# Designing an antibody against a bacterial stress responsive protein, one candidate at a time

The antibody Fv in this story covers a patch of its target made from the end of one helix, the loop and strand that follow it, and the face of a second helix with the turn beyond. The patch is mixed: greasy side chains sit among lysines, arginines and acids, and some of the loop's backbone is open to hydrogen bonding. The target is a stress responsive protein from bacteria, and the sequence shown may be one domain of it.

No assay was run; the structures come from a model, and so does every effect on binding. HC and LC are the antibody's heavy and light chains, each numbered sequentially from its first residue.

Target sequence: MLKHIVMWKFAPEAEGKTREENLDYVIGELKKLPAQIPQIRSMQIGKDVLGSEMSYDCGLIVEFDSLEDMRIYKDHPLHVAVSQYVKKVRTDRATVDFYD

Starting design: VH: QVQLQESGPGLVKPSETLSLTCTVSGGSSPDDVQSYGWIRQPPGKGLEWIGSIYDIGIALYNPSLKSRVTISVDTSKNQFSLKMNSMTAADTAVYYCARLDTVLTEGPGGIGREYKYYWGQGTLVTVSS VL: QSALTQPPSVSGAPGQRVAISCTGSSAIIGSGQWVHWYQQLPRTAPKLLIYGNSNRASGVPDRFSGSQSGTSASLVITGLQPEDEADYFCQSTDTVTFARVFGTGTKVTVL

In silico complex, binder last:
Amino acid sequence: MLKHIVMWKFAPEAEGKTREENLDYVIGELKKLPAQIPQIRSMQIGKDVLGSEMSYDCGLIVEFDSLEDMRIYKDHPLHVAVSQYVKKVRTDRATVDFYD
Amino acid sequence: QVQLQESGPGLVKPSETLSLTCTVSGGSSPDDVQSYGWIRQPPGKGLEWIGSIYDIGIALYNPSLKSRVTISVDTSKNQFSLKMNSMTAADTAVYYCARLDTVLTEGPGGIGREYKYYWGQGTLVTVSS
Amino acid sequence: QSALTQPPSVSGAPGQRVAISCTGSSAIIGSGQWVHWYQQLPRTAPKLLIYGNSNRASGVPDRFSGSQSGTSASLVITGLQPEDEADYFCQSTDTVTFARVFGTGTKVTVL
């Protein structure tokens, strides 16, 4: 199973919304994708609860059967629409992809 | 019970714009809606997907039709619509509206999905002078 | 244009087994796409029969089954009944264009 892990930091304000509003919006939109993109085998997403100096604002874990399935997900127009919005509101992104 | 009904003209002149509306009635949970779509079937031929519109306002279209098709939704009226420009005789077909609902379930190896697909009865659109 | 190819027709006597194939390129079938099947009775709208390769929609008899392997999907009807005479379409999603693609259609004739 391929694991796709992403973390973001969001701007204090962007796109006419506060950080918290943007987190709620992005998390809500990402949660719709499993119904629409069958290559998604599992999705976990949530806000950071610790708030430490090293903490990001939210994290995403998505599982796929293969790199091909992950590419289909990334290229999917519905994912692209969410990703384009995230680019307008995020200040930082970290990612790792691995098989387990 | 979810019901869909197409409405619009049955006759369109060449080069004119087709405008169809689908009215959705029955059912109480829009949270399961994945998309609203339009499909057509020329007489004696197979099914052709025209396009679908999703929650966030994103529409996907058949690449061969994309330049002349617009799909929109009016959630306040429980309606969605098709606009197709520059109609020709080749566009004569039965036009169906459809609603796809997806309920996420727990399945072997992760997310399971249950599909429900609701179709209208179809409306014949003839393109003729 | 991407295509999902089905035999134009198949036939069988009541009680027999018929199978309908649905084949295409890996961009349309066989790369994690889900294949759905629709039944269309004469002069009616299509009805969802099988979703997600092998799951029967609500109210569909268990004599209908679906499977998918490689770049091919199959709909099988066992115990063929006169009311099964209809057109059958598969449907998948192109993973390059993300267009929904219907198969060419198969007429099932009950002899």

In the starting design, HC Tyr54, Ile58 and Leu60 lay against target Pro77, Leu78 and Ala81. The third HC loop covered target Pro34 to Arg41, and the LC reached the second helix around target Ile72. This design was the first template. Each candidate below changed the template of the moment, and replaced it only if predicted to bind better.

## 1. LC F98T

The first candidate carried one mutation, F98T in the third LC loop. Predicted affinity fell sharply, and the model no longer settled on a way to dock it. In the template, Phe98 rested on target Ile72, Asp75, His76 and Pro77. Threonine is smaller and not aromatic, so it probably could not cover that surface. The template stayed.

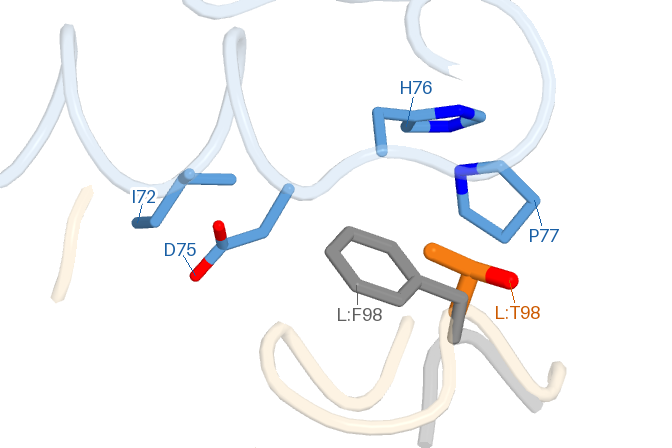
Close-up of LC F98T laid onto the earlier design's pose, with the old side chain in gray, the new one in orange and target Ile72, Asp75, His76 and Pro77 in blue. In every panel, a dashed line is a polar contact in that particular model; some don't hold up in repeat predictions, and the text doesn't count them.

## 2. HC Y54R, L60F and I111P

Three HC mutations came together here: Y54R, L60F and I111P. The candidate was expected to be a far weaker binder, again without a dependable pose. Tyr54 had touched target Leu78, Leu60 had touched Pro77, and Ile111 had covered Pro34, Arg41 and Ser42 while sharing a backbone-to-backbone hydrogen bond with Arg41. A charged arginine is a poor match for greasy Leu78, which may have contributed, but the three effects cannot be separated. The template was kept.

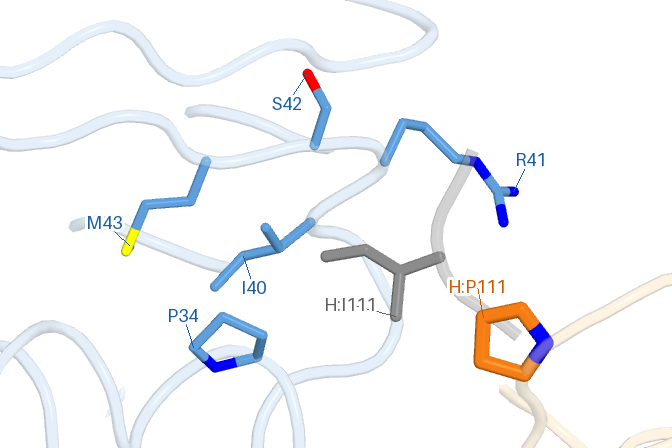
Close-up of HC I111P laid onto the earlier design's pose, with target Pro34, Ile40, Arg41, Ser42 and Met43.

## 3. HC L60A and LC T95Y

This candidate paired L60A in the HC with T95Y in the LC. Its predicted affinity was far below the template's, and its docking was unresolved. Leu60 had rested on target Pro77 and Thr95 on target Ile72. Alanine offers Pro77 much less surface than leucine, a likely handicap, though the larger tyrosine could equally be at fault. The template did not change.

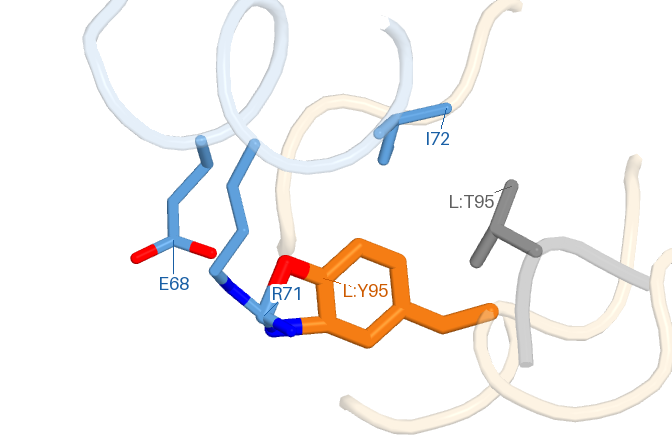
Close-up of LC T95Y, with target Glu68, Arg71 and Ile72.

## 4. HC L60I and LC T95Q

The same two positions changed again, now to L60I and T95Q. The model expected a weaker binder, though the drop was not as large as before. Ile60 still touched target Pro77 and Gln95 still touched Ile72. The visible loss was elsewhere: the backbone of LC Gly32 gave up its hydrogen bond to target Gln39. That may account for part of the drop, but neither mutation can be singled out. The template remained.

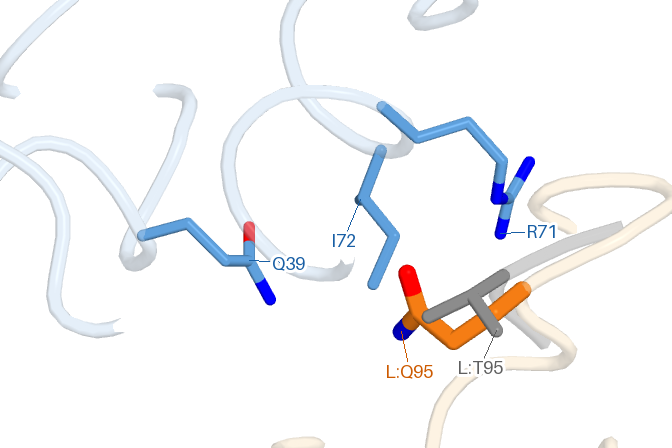
Close-up of LC T95Q, with target Gln39, Arg71 and Ile72.

## 5. HC I56W and R113M

Next came two HC mutations, I56W and R113M. Predicted affinity dropped steeply, with no reliable pose to inspect. Ile56 had sat against target Glu29. The side chain of Arg113 had hydrogen-bonded to the backbone of target Pro34, Ile37 and Ile40 and lain on Pro38. Tryptophan is much bulkier than isoleucine and may not fit beside Glu29, but this pairing cannot show which change did the harm. The template carried on.

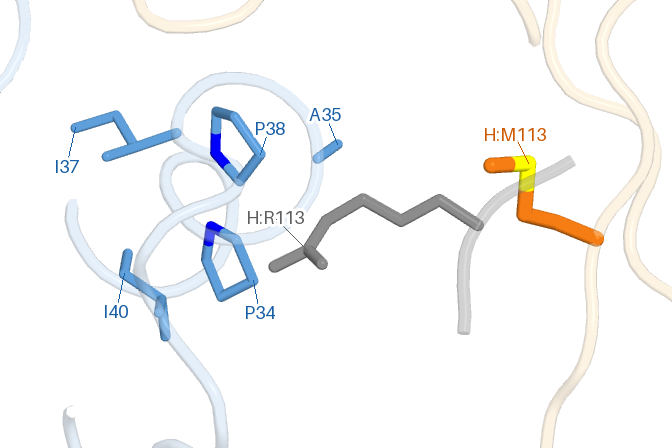
Close-up of HC R113M laid onto the earlier design's pose, with target Pro34, Ala35, Ile37, Pro38 and Ile40.

## 6. HC Y54R, I56T and G110H

Y54R returned, this time with I56T and G110H, all in the HC. This too was expected to be a much weaker binder, and the model gave no trustworthy pose. The template had Tyr54 on target Leu78, Ile56 on Glu29, and Gly110 only grazing Arg41. As in candidate 2, arginine's charge suits Leu78 poorly, but the blame remains shared. The template held.

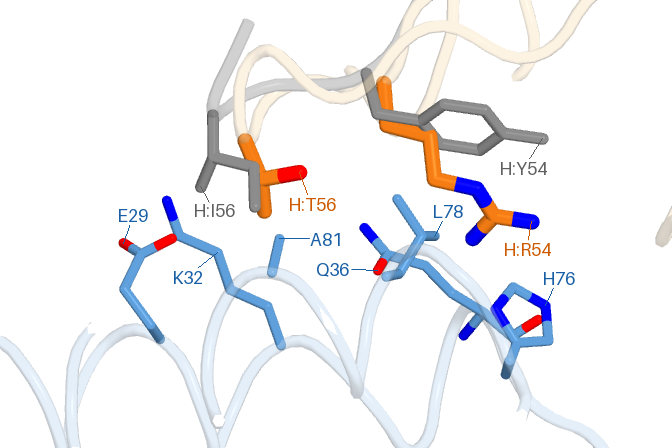
Close-up of HC Y54R and I56T laid onto the earlier design's pose, with target Glu29, Lys32, Gln36, His76, Leu78 and Ala81.

## 7. HC Y54M and E114N

Here the HC mutations were Y54M and E114N. Predicted affinity rose, so Met54 and Asn114 both entered the new template. Met54 kept the contact with target Leu78, as an uncharged, greasy side chain might. Residue 114 had no steady contact with the target before or after. The contacts therefore do not explain the gain, and it cannot be assigned to either mutation.

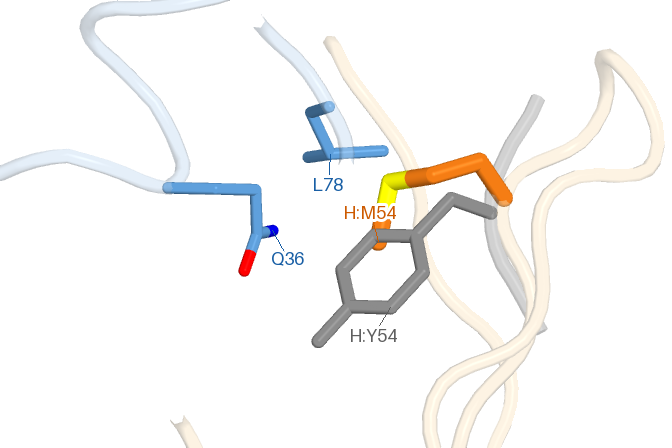
Close-up of HC Y54M, with target Gln36 and Leu78.

## 8. HC I58L, R113G and Y115V

This candidate combined I58L, R113G and Y115V in the HC. It was predicted to bind less well than the template, and the whole pose shifted. Residue 58 moved from target Leu78 and Ala81 to Pro77. Gly113, with no side chain to offer, lost everything Arg113 had held, a plausible cost. HC Leu104 slid from target Pro34 and Ala35 to Lys32, and Thr102 left Ala35. New contacts from HC Ile111 to Lys31 and LC Trp34 to Gln36 did not make up for this in the prediction. Residue 115 touched nothing steadily in either version. The template stood.

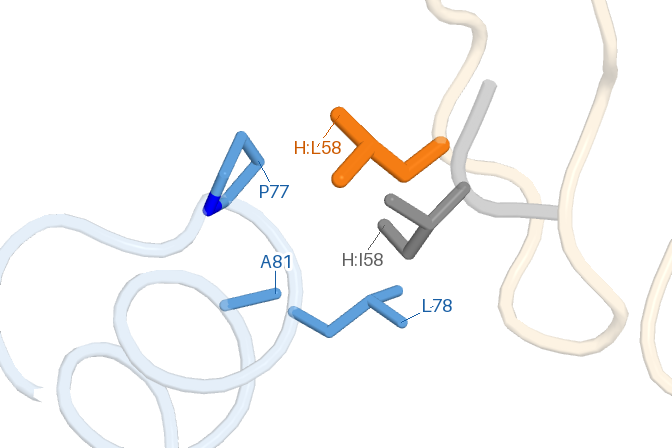
Close-up of HC I58L, with target Pro77, Leu78 and Ala81.

## 9. HC S35Y, T102I and Y115K

Three more HC positions changed together: S35Y, T102I and Y115K. The result was a severe fall in predicted affinity and no clear docking. Ser35 had made only slight contact with target Gln36, Thr102 had rested on Ala35, and Tyr115 had no steady contact. Tyrosine is far larger than serine and may have crowded the surface near Gln36, but the mutations were not tested apart. The template was unchanged.

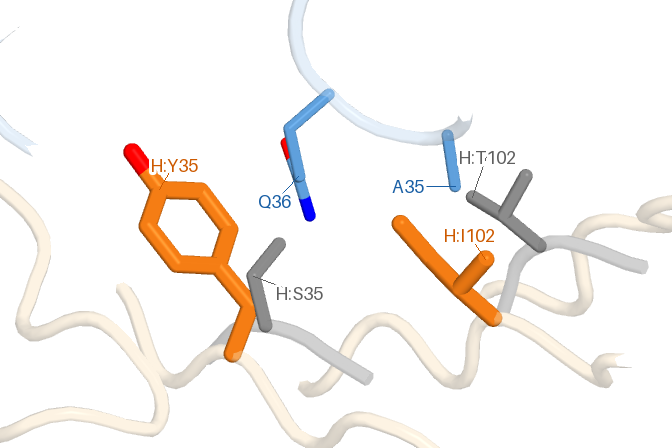
Close-up of HC T102I and S35Y, with target Ala35 and Gln36.

## 10. HC I111L

I111L in the HC was tried alone, so its effect can be read directly. The candidate was expected to be a weaker binder. Ile111 had covered target Pro34, Arg41 and Ser42 and hydrogen-bonded to Arg41 backbone to backbone; Leu111 kept no steady contact. The two side chains are equal in size but branch differently, so shape probably matters here. The template kept its isoleucine.

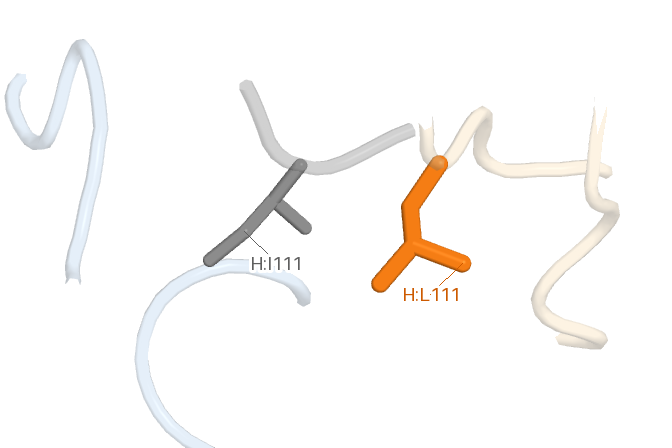
Close-up of HC I111L, with the old binder laid onto the new pose and no target residue near enough to be drawn.

## 11. HC L104I with LC S31F and F98Y

L104I in the HC was joined by S31F and F98Y in the LC. Predicted affinity went down, even though the LC gained contacts. Phe31 added target Glu68 and Ile72, and Tyr98 kept all of Phe98's contacts while hydrogen-bonding to the backbone of Ile72 and His76. On the HC side, Ile104 lost target Pro34 and Ala35, Thr102 lost Ala35, and Ile111 lost Arg41. The greasy contact given up there may have outweighed the LC's gains. The template was retained.

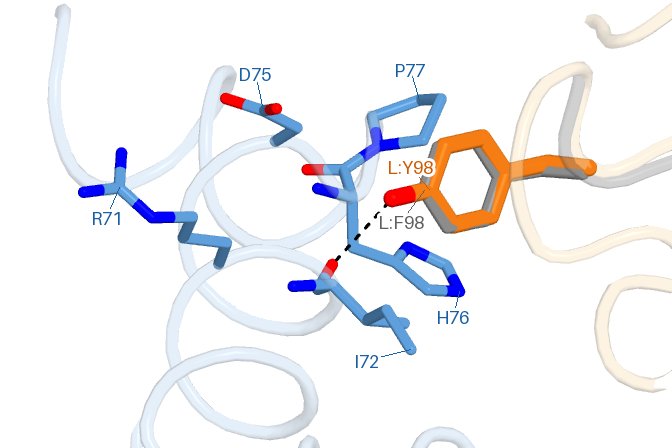
Close-up of LC F98Y, with target Arg71, Ile72, Asp75, His76 and Pro77.

## 12. HC R113F

The only mutation here was R113F in the HC. Predicted affinity was about level with the template. Phe113 gave up arginine's hydrogen bonds to the loop backbone and lay on target Pro34 and Ala35 instead. HC Leu104 moved from those two residues to Lys32, while HC Glu106 formed a salt bridge with Lys31. A greasy contact and a new charge pair may have balanced the lost hydrogen bonds. With no improvement, the template kept Arg113.

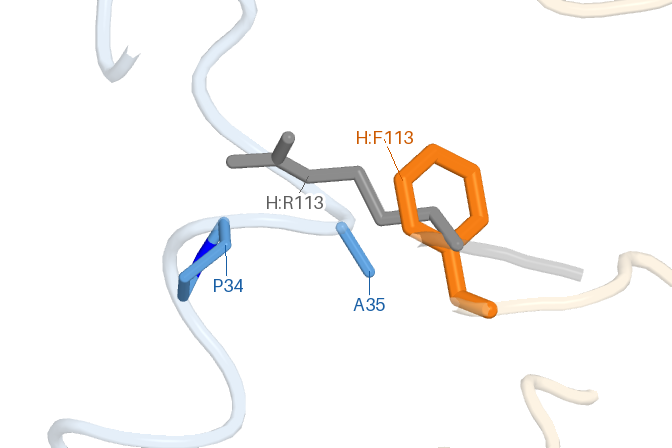
Close-up of HC R113F, with the old binder laid onto the new pose and target Pro34 and Ala35.

## 13. LC G32R

G32R in the first LC loop was also tested alone. This candidate was expected to bind more strongly, and Arg32 joined the template. Gly32 had only brushed target Pro38 and Gln39. Arg32 formed salt bridges with target Asp65 and Asp69, and its backbone hydrogen-bonded to Gln39. Placing a positive charge beside two acids is the likely reason for the gain.

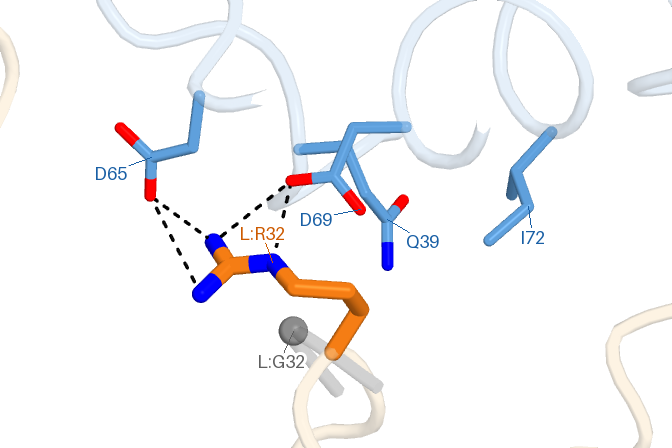
Close-up of LC G32R, with target Gln39, Asp65, Asp69 and Ile72.

## 14. LC R32K and F98W

Two LC mutations followed, R32K and F98W. Predicted affinity fell a long way. Lys32 kept its salt bridge with target Asp65 but lost the one with Asp69 and the backbone hydrogen bond to Gln39, and it sat close to the like charge of Arg41. Trp98 touched the same four residues as Phe98. The backbone of LC Thr95 also lost its hydrogen bond to target Arg71. The weaker charge pairing may have hurt, but these contacts do not fully explain so large a drop. The template kept Arg32 and Phe98.

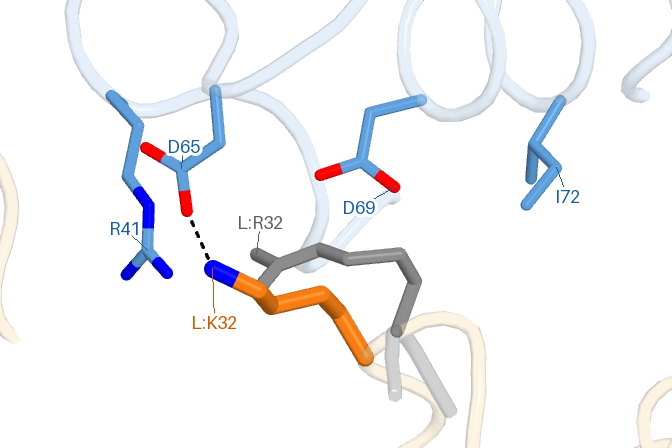
Close-up of LC R32K, with target Arg41, Asp65, Asp69 and Ile72.

## 15. HC L100A and G110P with LC T95N

L100A and G110P in the HC were combined with T95N in the LC. The model saw almost no difference in affinity from the template. Residue 100 had no steady contact either way, and Pro110 grazed the target much as Gly110 had. Asn95 stayed on target Ile72 but lost the backbone hydrogen bond to Arg71. HC Val33 gained target Lys32 and Ala35, while HC Gln34 lost its hold on Ala35 and Gln36. These gains and losses may simply have cancelled. The template was not replaced.

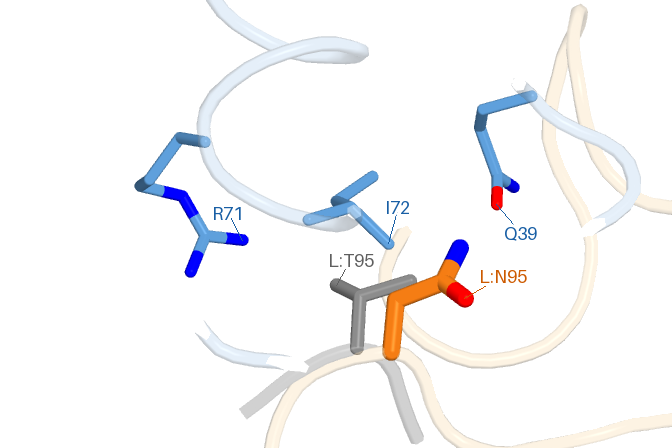
Close-up of LC T95N, with target Gln39, Arg71 and Ile72.

## 16. HC L60I and T102V with LC W34F

This candidate brought L60I and T102V in the HC together with W34F in the LC. Predicted affinity improved, and all three mutations were adopted. Each new side chain touched the same target residue as the old one: Ile60 on Pro77, Val102 on Ala35 and Phe34 on Pro38. Val33 again took over from Gln34, but the same exchange brought no gain in candidate 15, so it is a weak explanation. Valine is greasier than threonine and may suit Ala35 better, though nothing here isolates it.

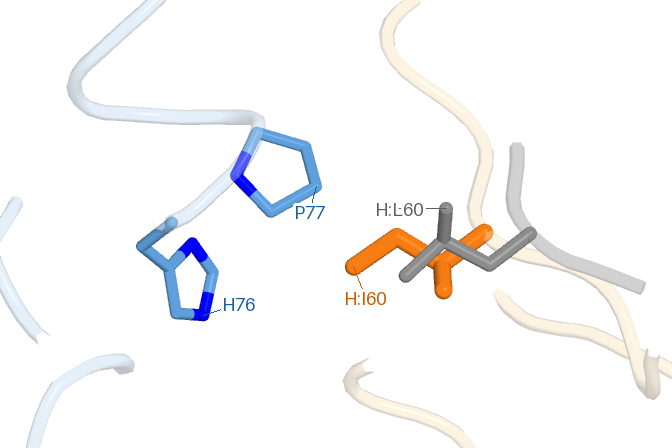
Close-up of HC L60I, with target His76 and Pro77.

## The best design

The last template was the best design overall, and is expected to be a far stronger binder than the starting one. It carries Y54M, L60I, T102V and E114N in the HC, and G32R and W34F in the LC.

Final design: VH: QVQLQESGPGLVKPSETLSLTCTVSGGSSPDDVQSYGWIRQPPGKGLEWIGSIMDIGIAIYNPSLKSRVTISVDTSKNQFSLKMNSMTAADTAVYYCARLDVVLTEGPGGIGRNYKYYWGQGTLVTVSS VL: QSALTQPPSVSGAPGQRVAISCTGSSAIIGSRQFVHWYQQLPRTAPKLLIYGNSNRASGVPDRFSGSQSGTSASLVITGLQPEDEADYFCQSTDTVTFARVFGTGTKVTVL

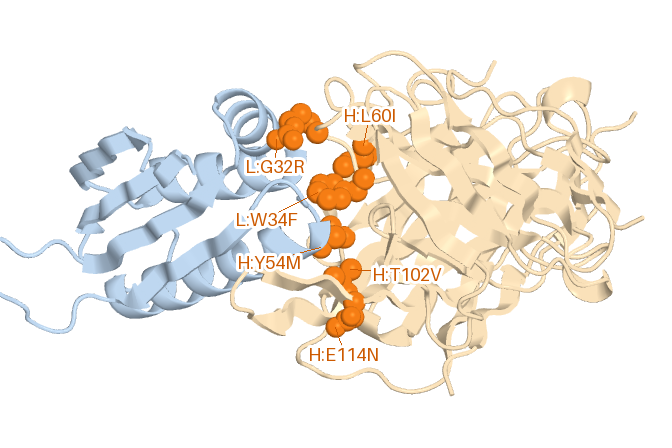
The whole final complex, with the target in pale blue, the binder in pale orange and the side chains that differ from the start as orange spheres.

## What this target wants from a binder

The clearest lessons come from mutations tried alone. At LC 32, the predictions favor arginine, facing target Asp65 and Asp69; lysine fared badly, though alongside F98W. At LC 98 they favor phenylalanine over target Ile72 to Pro77. Threonine was costly there, and tyrosine and tryptophan brought no gain in their combinations. HC 111 calls for isoleucine against Pro34, Arg41 and Ser42, since even leucine lost ground.

Other positions carry more doubt, because their mutations came in groups. Where HC 54 meets Leu78, an uncharged, greasy side chain such as methionine looks suitable, and arginine is best avoided. HC 60, on Pro77, seems to want a mid-sized greasy residue: isoleucine appeared in one weaker candidate and one stronger one, while alanine and phenylalanine appeared only in much weaker ones. Valine at HC 102 and phenylalanine at LC 34 were part of a predicted gain. Leaving isoleucine at HC 56 and 58 and leucine at HC 104 is the cautious choice.

HC 113 is more forgiving than its many hydrogen bonds suggest, since phenylalanine matched arginine there, but losing the side chain altogether coincided with weaker predicted binding. Overall, the predictions favor snug greasy contacts on Pro34, Ala35, Pro77 and Leu78, with a positive charge reserved for the acids at Asp65 and Asp69.